# Reading a nanobody's interface with a Spiroplasma stress protein, change by change

A phenylalanine sits on one of this target's helices, close to a strand and loops rich in aspartate. The target is an Asp23/Gls24 family envelope stress response protein from an unclassified Spiroplasma, and the binder is a nanobody. All structures and effects here came from computation, with nothing measured at the bench.

Target: MKLIDVDKIAHIIKQVVSITPGVVAFAYSRENKENEDAIALEKDITPAIDVKKIEPNHYGVKIHIISSIHTNIFEVLQEVQHRVKYELEKQMEFDSNFKIDICIDDLISE

Starting nanobody: QVQLVESGGGLVQAGGSLRLSCAASGSTFSNYAMGWYRQAPGKQRELVAAIISSGKVNYADSVKGRFTLSRDNAKNTVYLQMNSLKPEDTAVYYCNVQWFDPYWGQGTQVTVSS

The two are predicted to dock like this:
Amino acid sequence: MKLIDVDKIAHIIKQVVSITPGVVAFAYSRENKENEDAIALEKDITPAIDVKKIEPNHYGVKIHIISSIHTNIFEVLQEVQHRVKYELEKQMEFDSNFKIDICIDDLISE
Amino acid sequence: QVQLVESGGGLVQAGGSLRLSCAASGSTFSNYAMGWYRQAPGKQRELVAAIISSGKVNYADSVKGRFTLSRDNAKNTVYLQMNSLKPEDTAVYYCNVQWFDPYWGQGTQVTVSS
Repeated sequence: MKLIDVDKIAHIIKQVVSITPGVVAFAYSRENKENEDAIALEKDITPAIDVKKIEPNHYGVKIHIISSIHTNIFEVLQEVQHRVKYELEKQMEFDSNFKIDICIDDLISE
Repeated sequence: QVQLVESGGGLVQAGGSLRLSCAASGSTFSNYAMGWYRQAPGKQRELVAAIISSGKVNYADSVKGRFTLSRDNAKNTVYLQMNSLKPEDTAVYYCNVQWFDPYWGQGTQVTVSS
């Protein structure tokens, strides 16, 4: 498989990220308005994900999330990055490399 | 390519204050979490504070109310204001940003004498 299926990527990301401790939700991408809270996505999380081709078989993936204020956010970031990278590369039979870029758009307390 | 340069460390008496700076270069990190870790001799590196793009901050319990983390996106710089310093705050303080990979500064020594 040489073509990137964005819907398949989004499905994999949703499955992996939804079970990662410290992640509260996927976030709607903001247009850099500092005073507005991020919008949590409930159904279609595709707006939280941006996929770009860097080189043949090499992709950058940016993911926007909301995290708990009660966790070490760097540990959450690293866990999301590692899980997503592994699962995407595994699903592509290790024929493609992914760089995972996580933006935490908001911290919330429940 | 990415470089983080810490400054502002030093020797201070208990109860005193210091302000640490971390200037980032090689990319713009306004949309990314940046923060500070510290490591005392014989201990594991621990999170001190982390700031996200909105300006919200996650603090370690041991520094809440005493430390303030802020960001100046125009200068690609984060600042850690450390007040009411205690000998237990003595450590090397490291700036960190998590991009595709973690990037660390060289560390700046903070020593709090009793």

Numbering runs sequentially along each chain, without an antibody scheme. Every change was to the binder, and each trial was compared with the parent sequence, meaning the best design up to that point.

## 1. Met34Ile/Trp99Thr

Met34 in CDR1 grazed that phenylalanine, target Phe74, while Trp99 in CDR3 hydrogen-bonded through its backbone to target Gln81. Engineered into the parent sequence, the pair greatly loosened predicted binding. No reliable complex emerged, so neither change could be singled out.

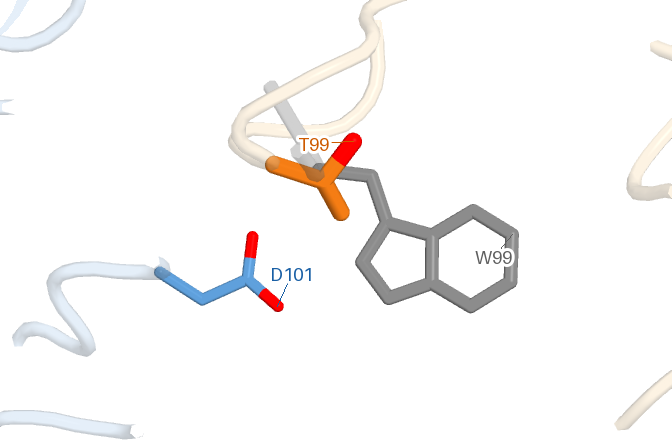
Trp99Thr near target Asp101, with the old side chain gray, the new one orange and target residues blue. The close-ups each come from a single predicted structure, whose polar contacts are dashed; the text follows the consensus of the predictions, so the two can differ.

## 2. Val57Thr/Trp99Glu

Val57 in CDR2 brushed target Ile69 and Leu107, and Trp99 had its backbone bond to target Gln81. This variant was predicted to bind better and became the parent sequence.

Thr57 remained peripheral, and Glu99 kept the backbone bond but put negative charge near target Asp101. Binder Asn58 traded packing on target Ile73 for Ile69 and bonded to the Thr71 backbone, while binder Lys56 left target Leu107. These shifts did not clearly explain the gain.

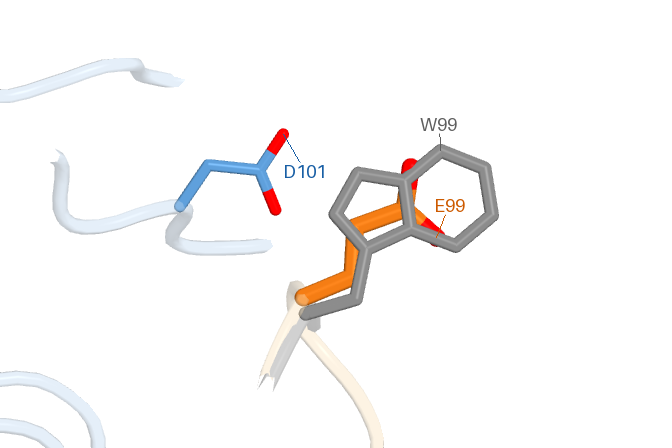
Trp99Glu beside target Asp101.

## 3. Ala50Ile/Ser54Asp

In CDR2, Ala50 rested against target Ile73 and Phe74, and Ser54 skirted target Glu34, Asn35 and Asp105. The changes made the binder far less sticky in the model, with no dependable placement on the target. Isoleucine may have crowded a snug spot, or aspartate may have been repelled by its acidic neighbours.

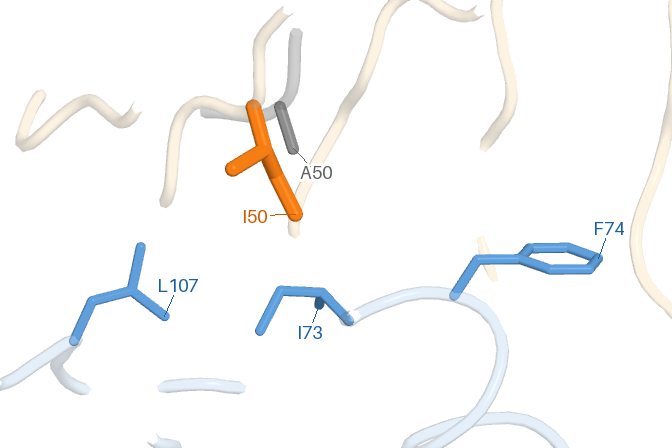
Ala50Ile with target Ile73, Phe74 and Leu107.

## 4. Tyr32Asn

Binder Tyr32 in CDR1 lay against target Asp101, on a strand, and hydrogen-bonded to it. Predicted binding strength was higher than for the parent sequence, so the change was carried forward.

Asn32 kept the hydrogen bond without the packing, and binder Asn58 lost its bond to target Thr71. A compact amide may suit the carboxylate better than a bulky ring does.

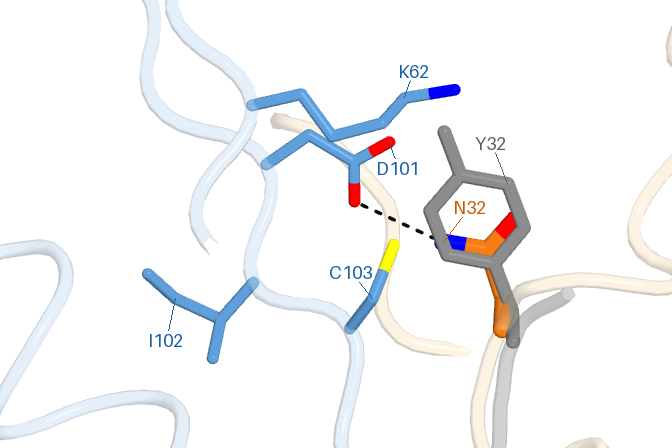
Tyr32Asn with target Lys62, Asp101, Ile102 and Cys103.

## 5. Ala33Glu

Ala33 in CDR1 sat against target Phe74. Substituting glutamate sharply weakened modelled binding.

Glu33 reached target Leu77, Cys103 and Ile104, bonding to the Ile104 backbone, while binder Asn32 lost its bond to target Asp101. Burying a charge among nonpolar side chains probably cost more than the new contacts repaid.

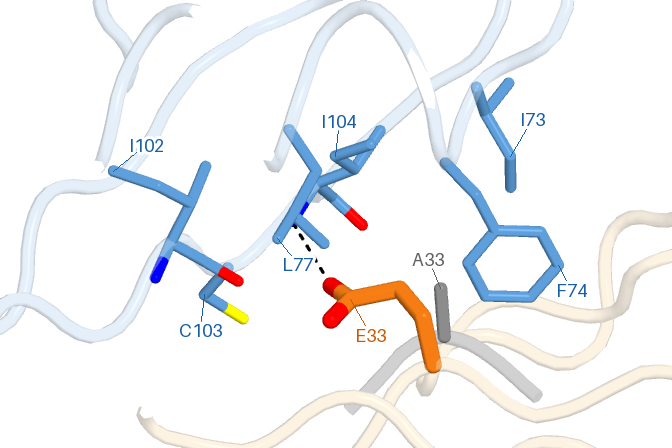
Ala33Glu among target Phe74, Leu77, Cys103 and Ile104.

## 6. Asn58Gln

Asn58 in CDR2 packed against target Ile69 and bonded to its backbone. The glutamine variant had a better computed interface and took over as the parent sequence.

Gln58 hydrogen-bonded to the backbone of target Ile69, Thr71 and Ile73. The extra methylene probably let the amide reach further into the loop leading to the helix.

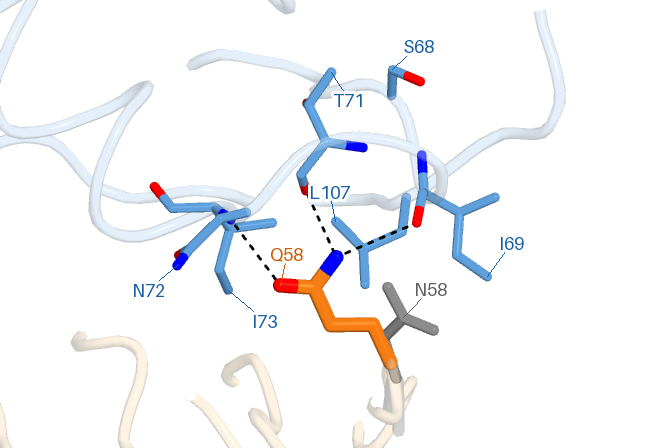
Asn58Gln with target Ile69, Thr71, Asn72 and Ile73.

## 7. Ala50Asn/Ser54Thr

Ala50 contacted target Ile73 and Phe74, and Ser54 by now shared a backbone-to-backbone hydrogen bond with target Asn35. The pair left the binder less sticky in the prediction.

Asn50 and binder Tyr37 bonded to target Asn72, but both Asn50 and binder Leu47 lost touch with Phe74. Thr54 gave up the Asn35 bond and only grazed target Asp105. Either the uncovered ring or the lost backbone bond could have been responsible.

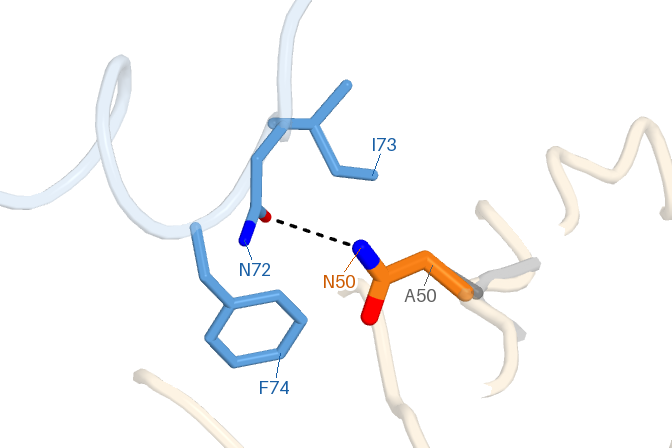
Ala50Asn with target Asn72, Ile73 and Phe74.

## 8. Gln98Asn

Gln98 in CDR3 lay along the target's helix, packing against Phe74, Leu77 and Gln81 and hydrogen-bonding to Gln78 and Gln81. Expected binding strength fell below that of the parent sequence.

Asn98 lost the Gln78 bond and the packing against Gln81, and binder Asn32 let go of target Asp101. Binder Tyr37 and Asn96 gained contacts with target Asn72 and Phe74, respectively, but the shorter amide apparently could not span the helix as well.

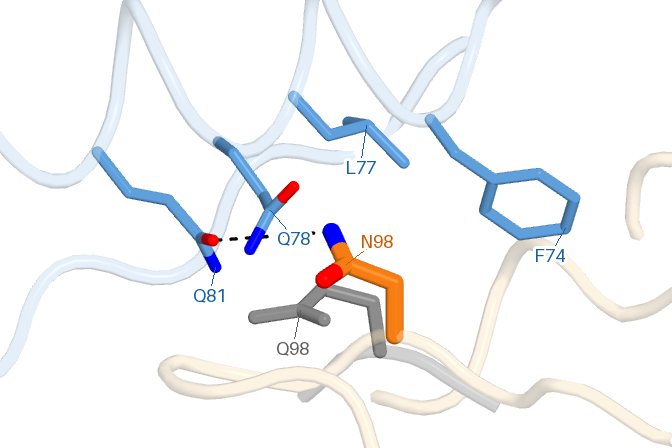
Gln98Asn with target Phe74, Leu77, Gln78 and Gln81.

## 9. Ser30Gly/Phe100Pro

Ser30 in CDR1 grazed target Asn32, and Phe100 in CDR3 covered target Lys99, Ile100 and Asp101. Together the changes roughly preserved predicted binding, and the parent sequence stayed.

Gly30 made no lasting contact. Pro100 still packed against target Lys99 and Asp101 and took over the backbone bond to Gln81 from binder Glu99, although binder Asn32 lost its Asp101 bond. An aromatic ring therefore seemed dispensable here.

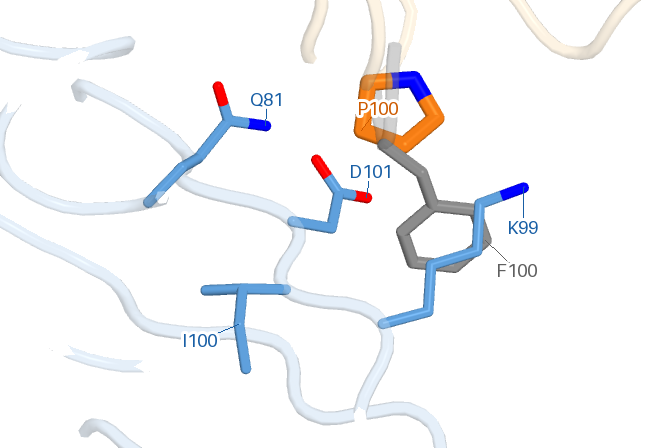
Phe100Pro with target Gln81, Lys99, Ile100 and Asp101.

## 10. Thr57Val/Glu99Arg

Thr57 lightly touched target Ile69 and Leu107, while Glu99 bonded through its backbone to target Gln81 and sat near the like-charged Asp101. The variant was predicted to bind about the same and was not kept.

Val57 stayed peripheral. Arg99 retained the backbone bond and formed a salt bridge with target Asp101, but binder Lys56 lost its bridge to target Asp37. These effects may have cancelled, or an exposed charge at 99 may matter little.

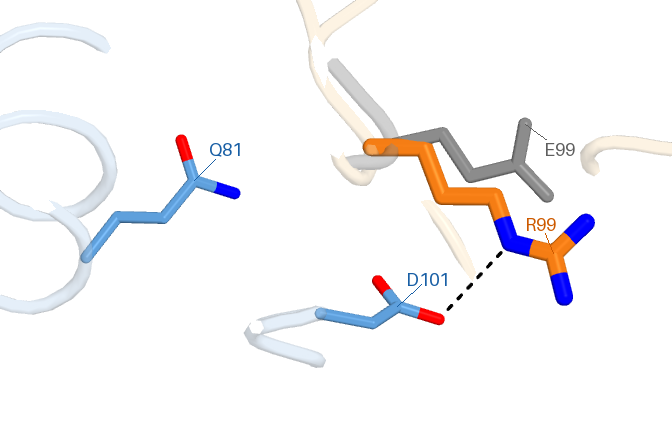
Glu99Arg with target Gln81 and Asp101.

## 11. Ala50Lys/Ser54Arg

Ala50 nestled against target Ile73 and Phe74, and Ser54 had its backbone bond to target Asn35. The changes rendered the binder much less sticky by computation.

Arg54 bonded to target Asn32 and the backbone of Lys33, Glu36 and Asp105. However, Lys50 lost target Ile73, binder Leu47 left target Asn72 and Phe74, and binder Gln58 lost its Ile73 bond. A long, charged residue at 50 plausibly pried this patch apart, though it was not tested alone.

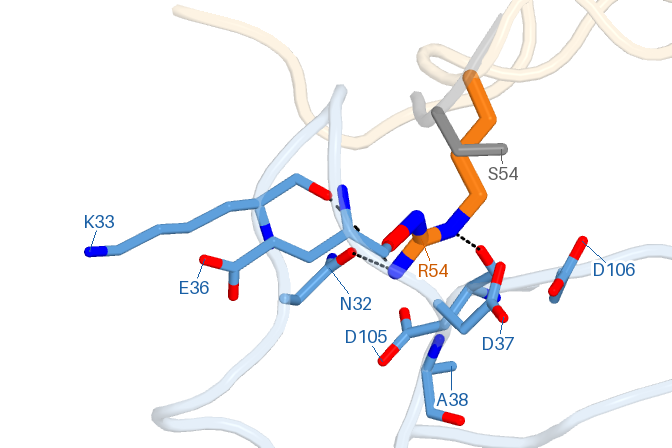
Ser54Arg with target Asn32, Lys33, Glu36, Asp105 and Asp106.

## 12. Gly35Val/Phe100Tyr

Gly35 in CDR1 just reached target Phe74, and Phe100 lay over target Lys99, Ile100 and Asp101. Modelled binding strength was far lower than for the parent sequence, and no trustworthy complex formed. Valine may have taken room that Phe74 needed, but the tyrosine hydroxyl could not be excluded as the cause.

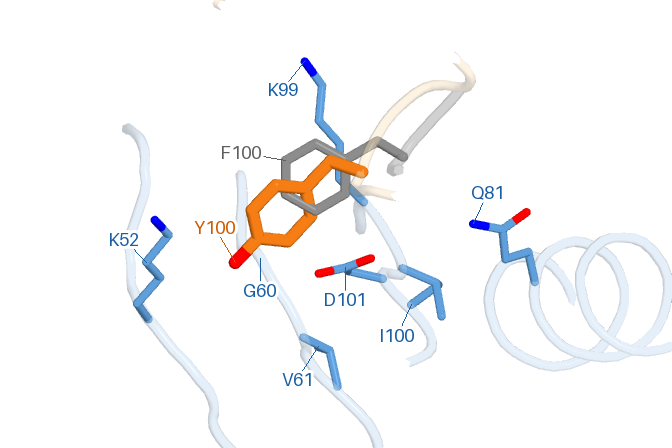
Phe100Tyr with target Gln81, Lys99, Ile100 and Asp101.

## 13. Ser30Ala/Ser54Trp

Ser30 brushed target Asn32, and Ser54 bonded backbone to backbone with target Asn35. The pair left predicted binding essentially unchanged, so the parent sequence stood.

Ala30 had no steady partner. Trp54 spread over target Arg30, Asn32, Lys33 and Asp105, hydrogen-bonding to the last. Position 54 apparently had room for bulk, though covering this polar surface brought no net benefit.

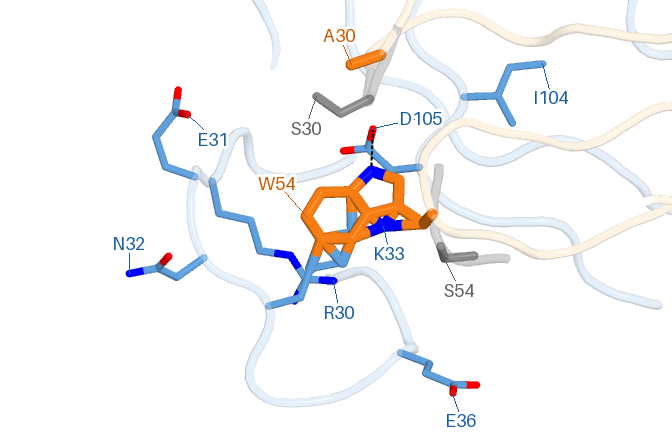
Ser54Trp and Ser30Ala with target Arg30, Asn32, Lys33 and Asp105.

## 14. Ala33Glu/Ile52Tyr

Ala33 touched target Phe74, and Ile52 in CDR2 packed against target Ile104, Asp106 and Leu107. The variant was computed to bind far worse, with no convincing docked arrangement. Ala33Glu had already been damaging alone, so this said little about Tyr52.

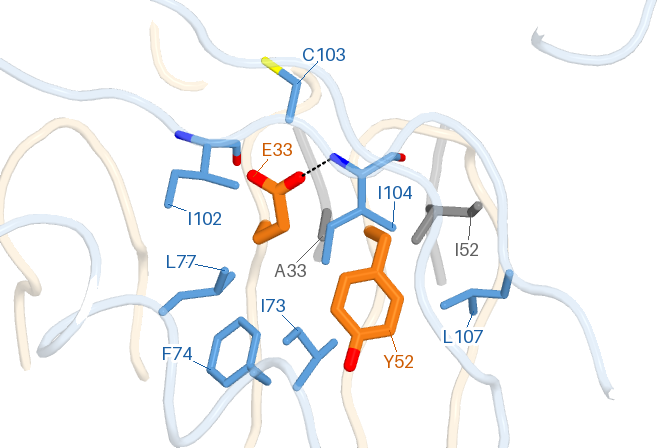
Ile52Tyr and Ala33Glu with target Phe74, Leu77, Ile104 and Leu107.

## 15. Gln58Tyr

Gln58 hydrogen-bonded to the backbone of target Ile69, Thr71 and Ile73. Tyrosine made the binder far less sticky in the model.

Tyr58 packed against target Asn72 and Phe74 but made none of those bonds. Binder Tyr37, Leu47 and Ala50 lost contact with target Phe74, Asn72 and Ile73, respectively. The ring seemed both to forfeit the amide's bonding and to displace its neighbours.

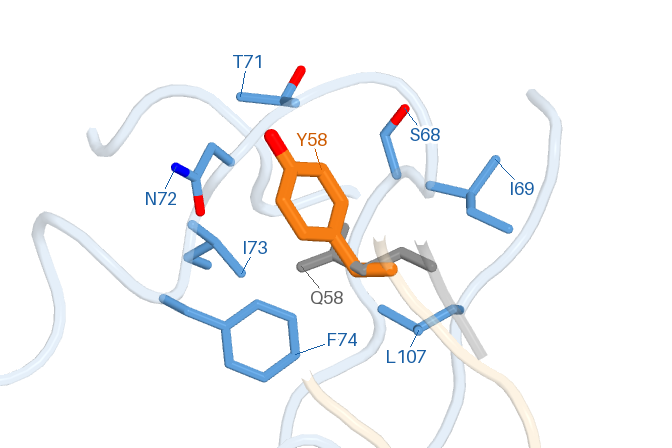
Gln58Tyr with target Ile69, Thr71, Asn72, Ile73 and Phe74.

## 16. Ala50Thr/Ser53Arg

Ala50 sat against target Ile73 and Phe74, while Ser53 in CDR2 skimmed target Asn32 and Ile104. Predicted binding strength dropped well below that of the parent sequence.

Thr50 only grazed Ile73, and Arg53 leaned on the target's Asn32. Binder Asn32 lost target Asp101, and binder Gln98 lost target Gln81. Either larger side chain could have nudged the nanobody out of its seat.

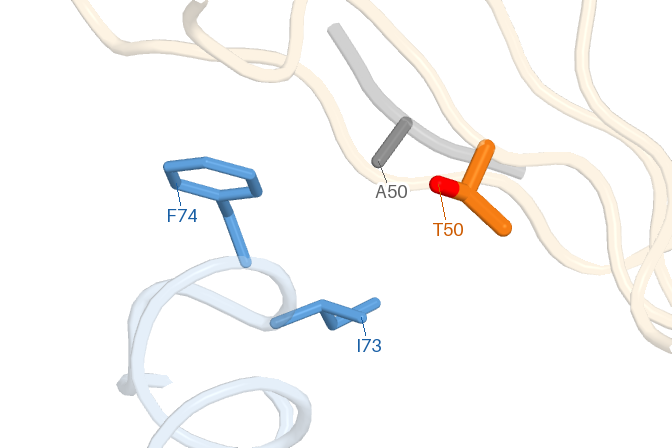
Ala50Thr with target Ile73 and Phe74.

## 17. Thr28Asp/Pro102Ile

Neither Thr28 in CDR1 nor Pro102 in CDR3 had a lasting contact with the target. Introduced into the parent sequence, the pair tightened predicted binding and was kept.

Asp28 still touched nothing consistently, and Ile102 brushed target Gln78. Binder Tyr37 bonded to target Asn72, and binder Ile52 and Asn96 gained packing against target Asp105 and Phe74, respectively. Replacing proline may have let CDR3 settle, but the changes were not separated, and the Tyr37 and Asn96 contacts had also appeared in trials that brought no gain.

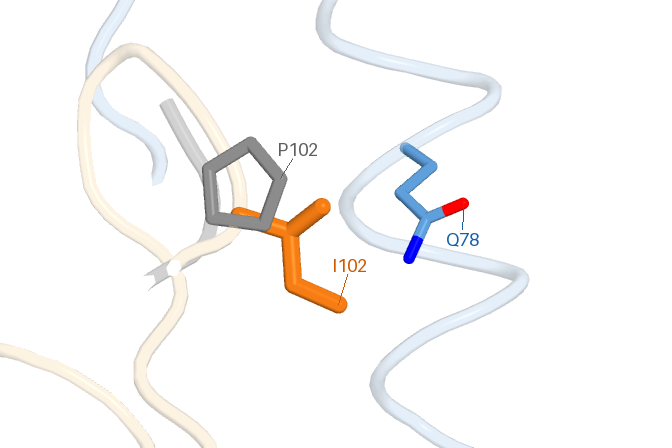
Pro102Ile beside target Gln78.

## The best design and what the target wants

The best design carried Thr28Asp/Tyr32Asn/Val57Thr/Asn58Gln/Trp99Glu/Pro102Ile. It was predicted to bind far better than the starting nanobody, with a confidently modelled interface.

Final nanobody: QVQLVESGGGLVQAGGSLRLSCAASGSDFSNNAMGWYRQAPGKQRELVAAIISSGKTQYADSVKGRFTLSRDNAKNTVYLQMNSLKPEDTAVYYCNVQEFDIYWGQGTQVTVSS

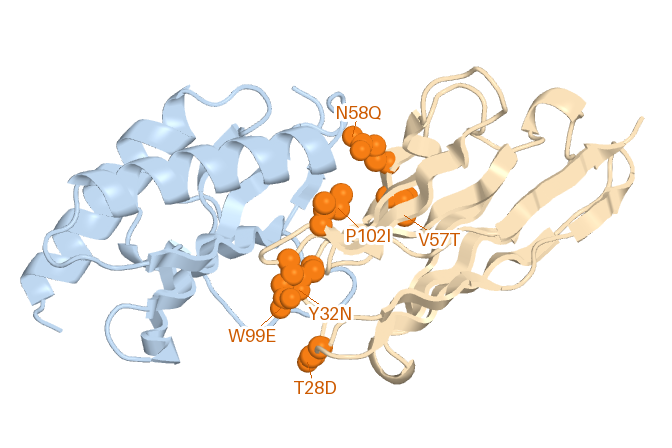
The final complex, with the target pale blue, the binder pale orange and side chains that differ from the start as orange spheres.

The predictions favored a close fit around target Phe74, supplied by binder Ala33, Tyr37, Leu47, Ala50, Asn96 and Gln98. They favored small residues at 33 and 50, and possibly 35. Glutamate at 33 was costly by itself, and every variant enlarging 50 or 35 fared worse, although always alongside another change.

Around that centre, they favored amides of the right length: Gln58 for the backbone of the target's Ile69 to Ile73 stretch, Gln98 for target Gln78 and Gln81, and Asn32 for target Asp101. Binder Ile52 against target Ile104 and Leu107, and binder Lys56 bridging target Asp37 and Asp106, also supported the final interface, though neither was tested alone.

Binder positions 30, 54, 57, 99 and 100 accepted some variation, but extra contacts there did not reliably help. The things to avoid, going by the predictions, were bulk or buried charge beside target Phe74, an aromatic ring at binder position 58, and a shorter side chain at 98.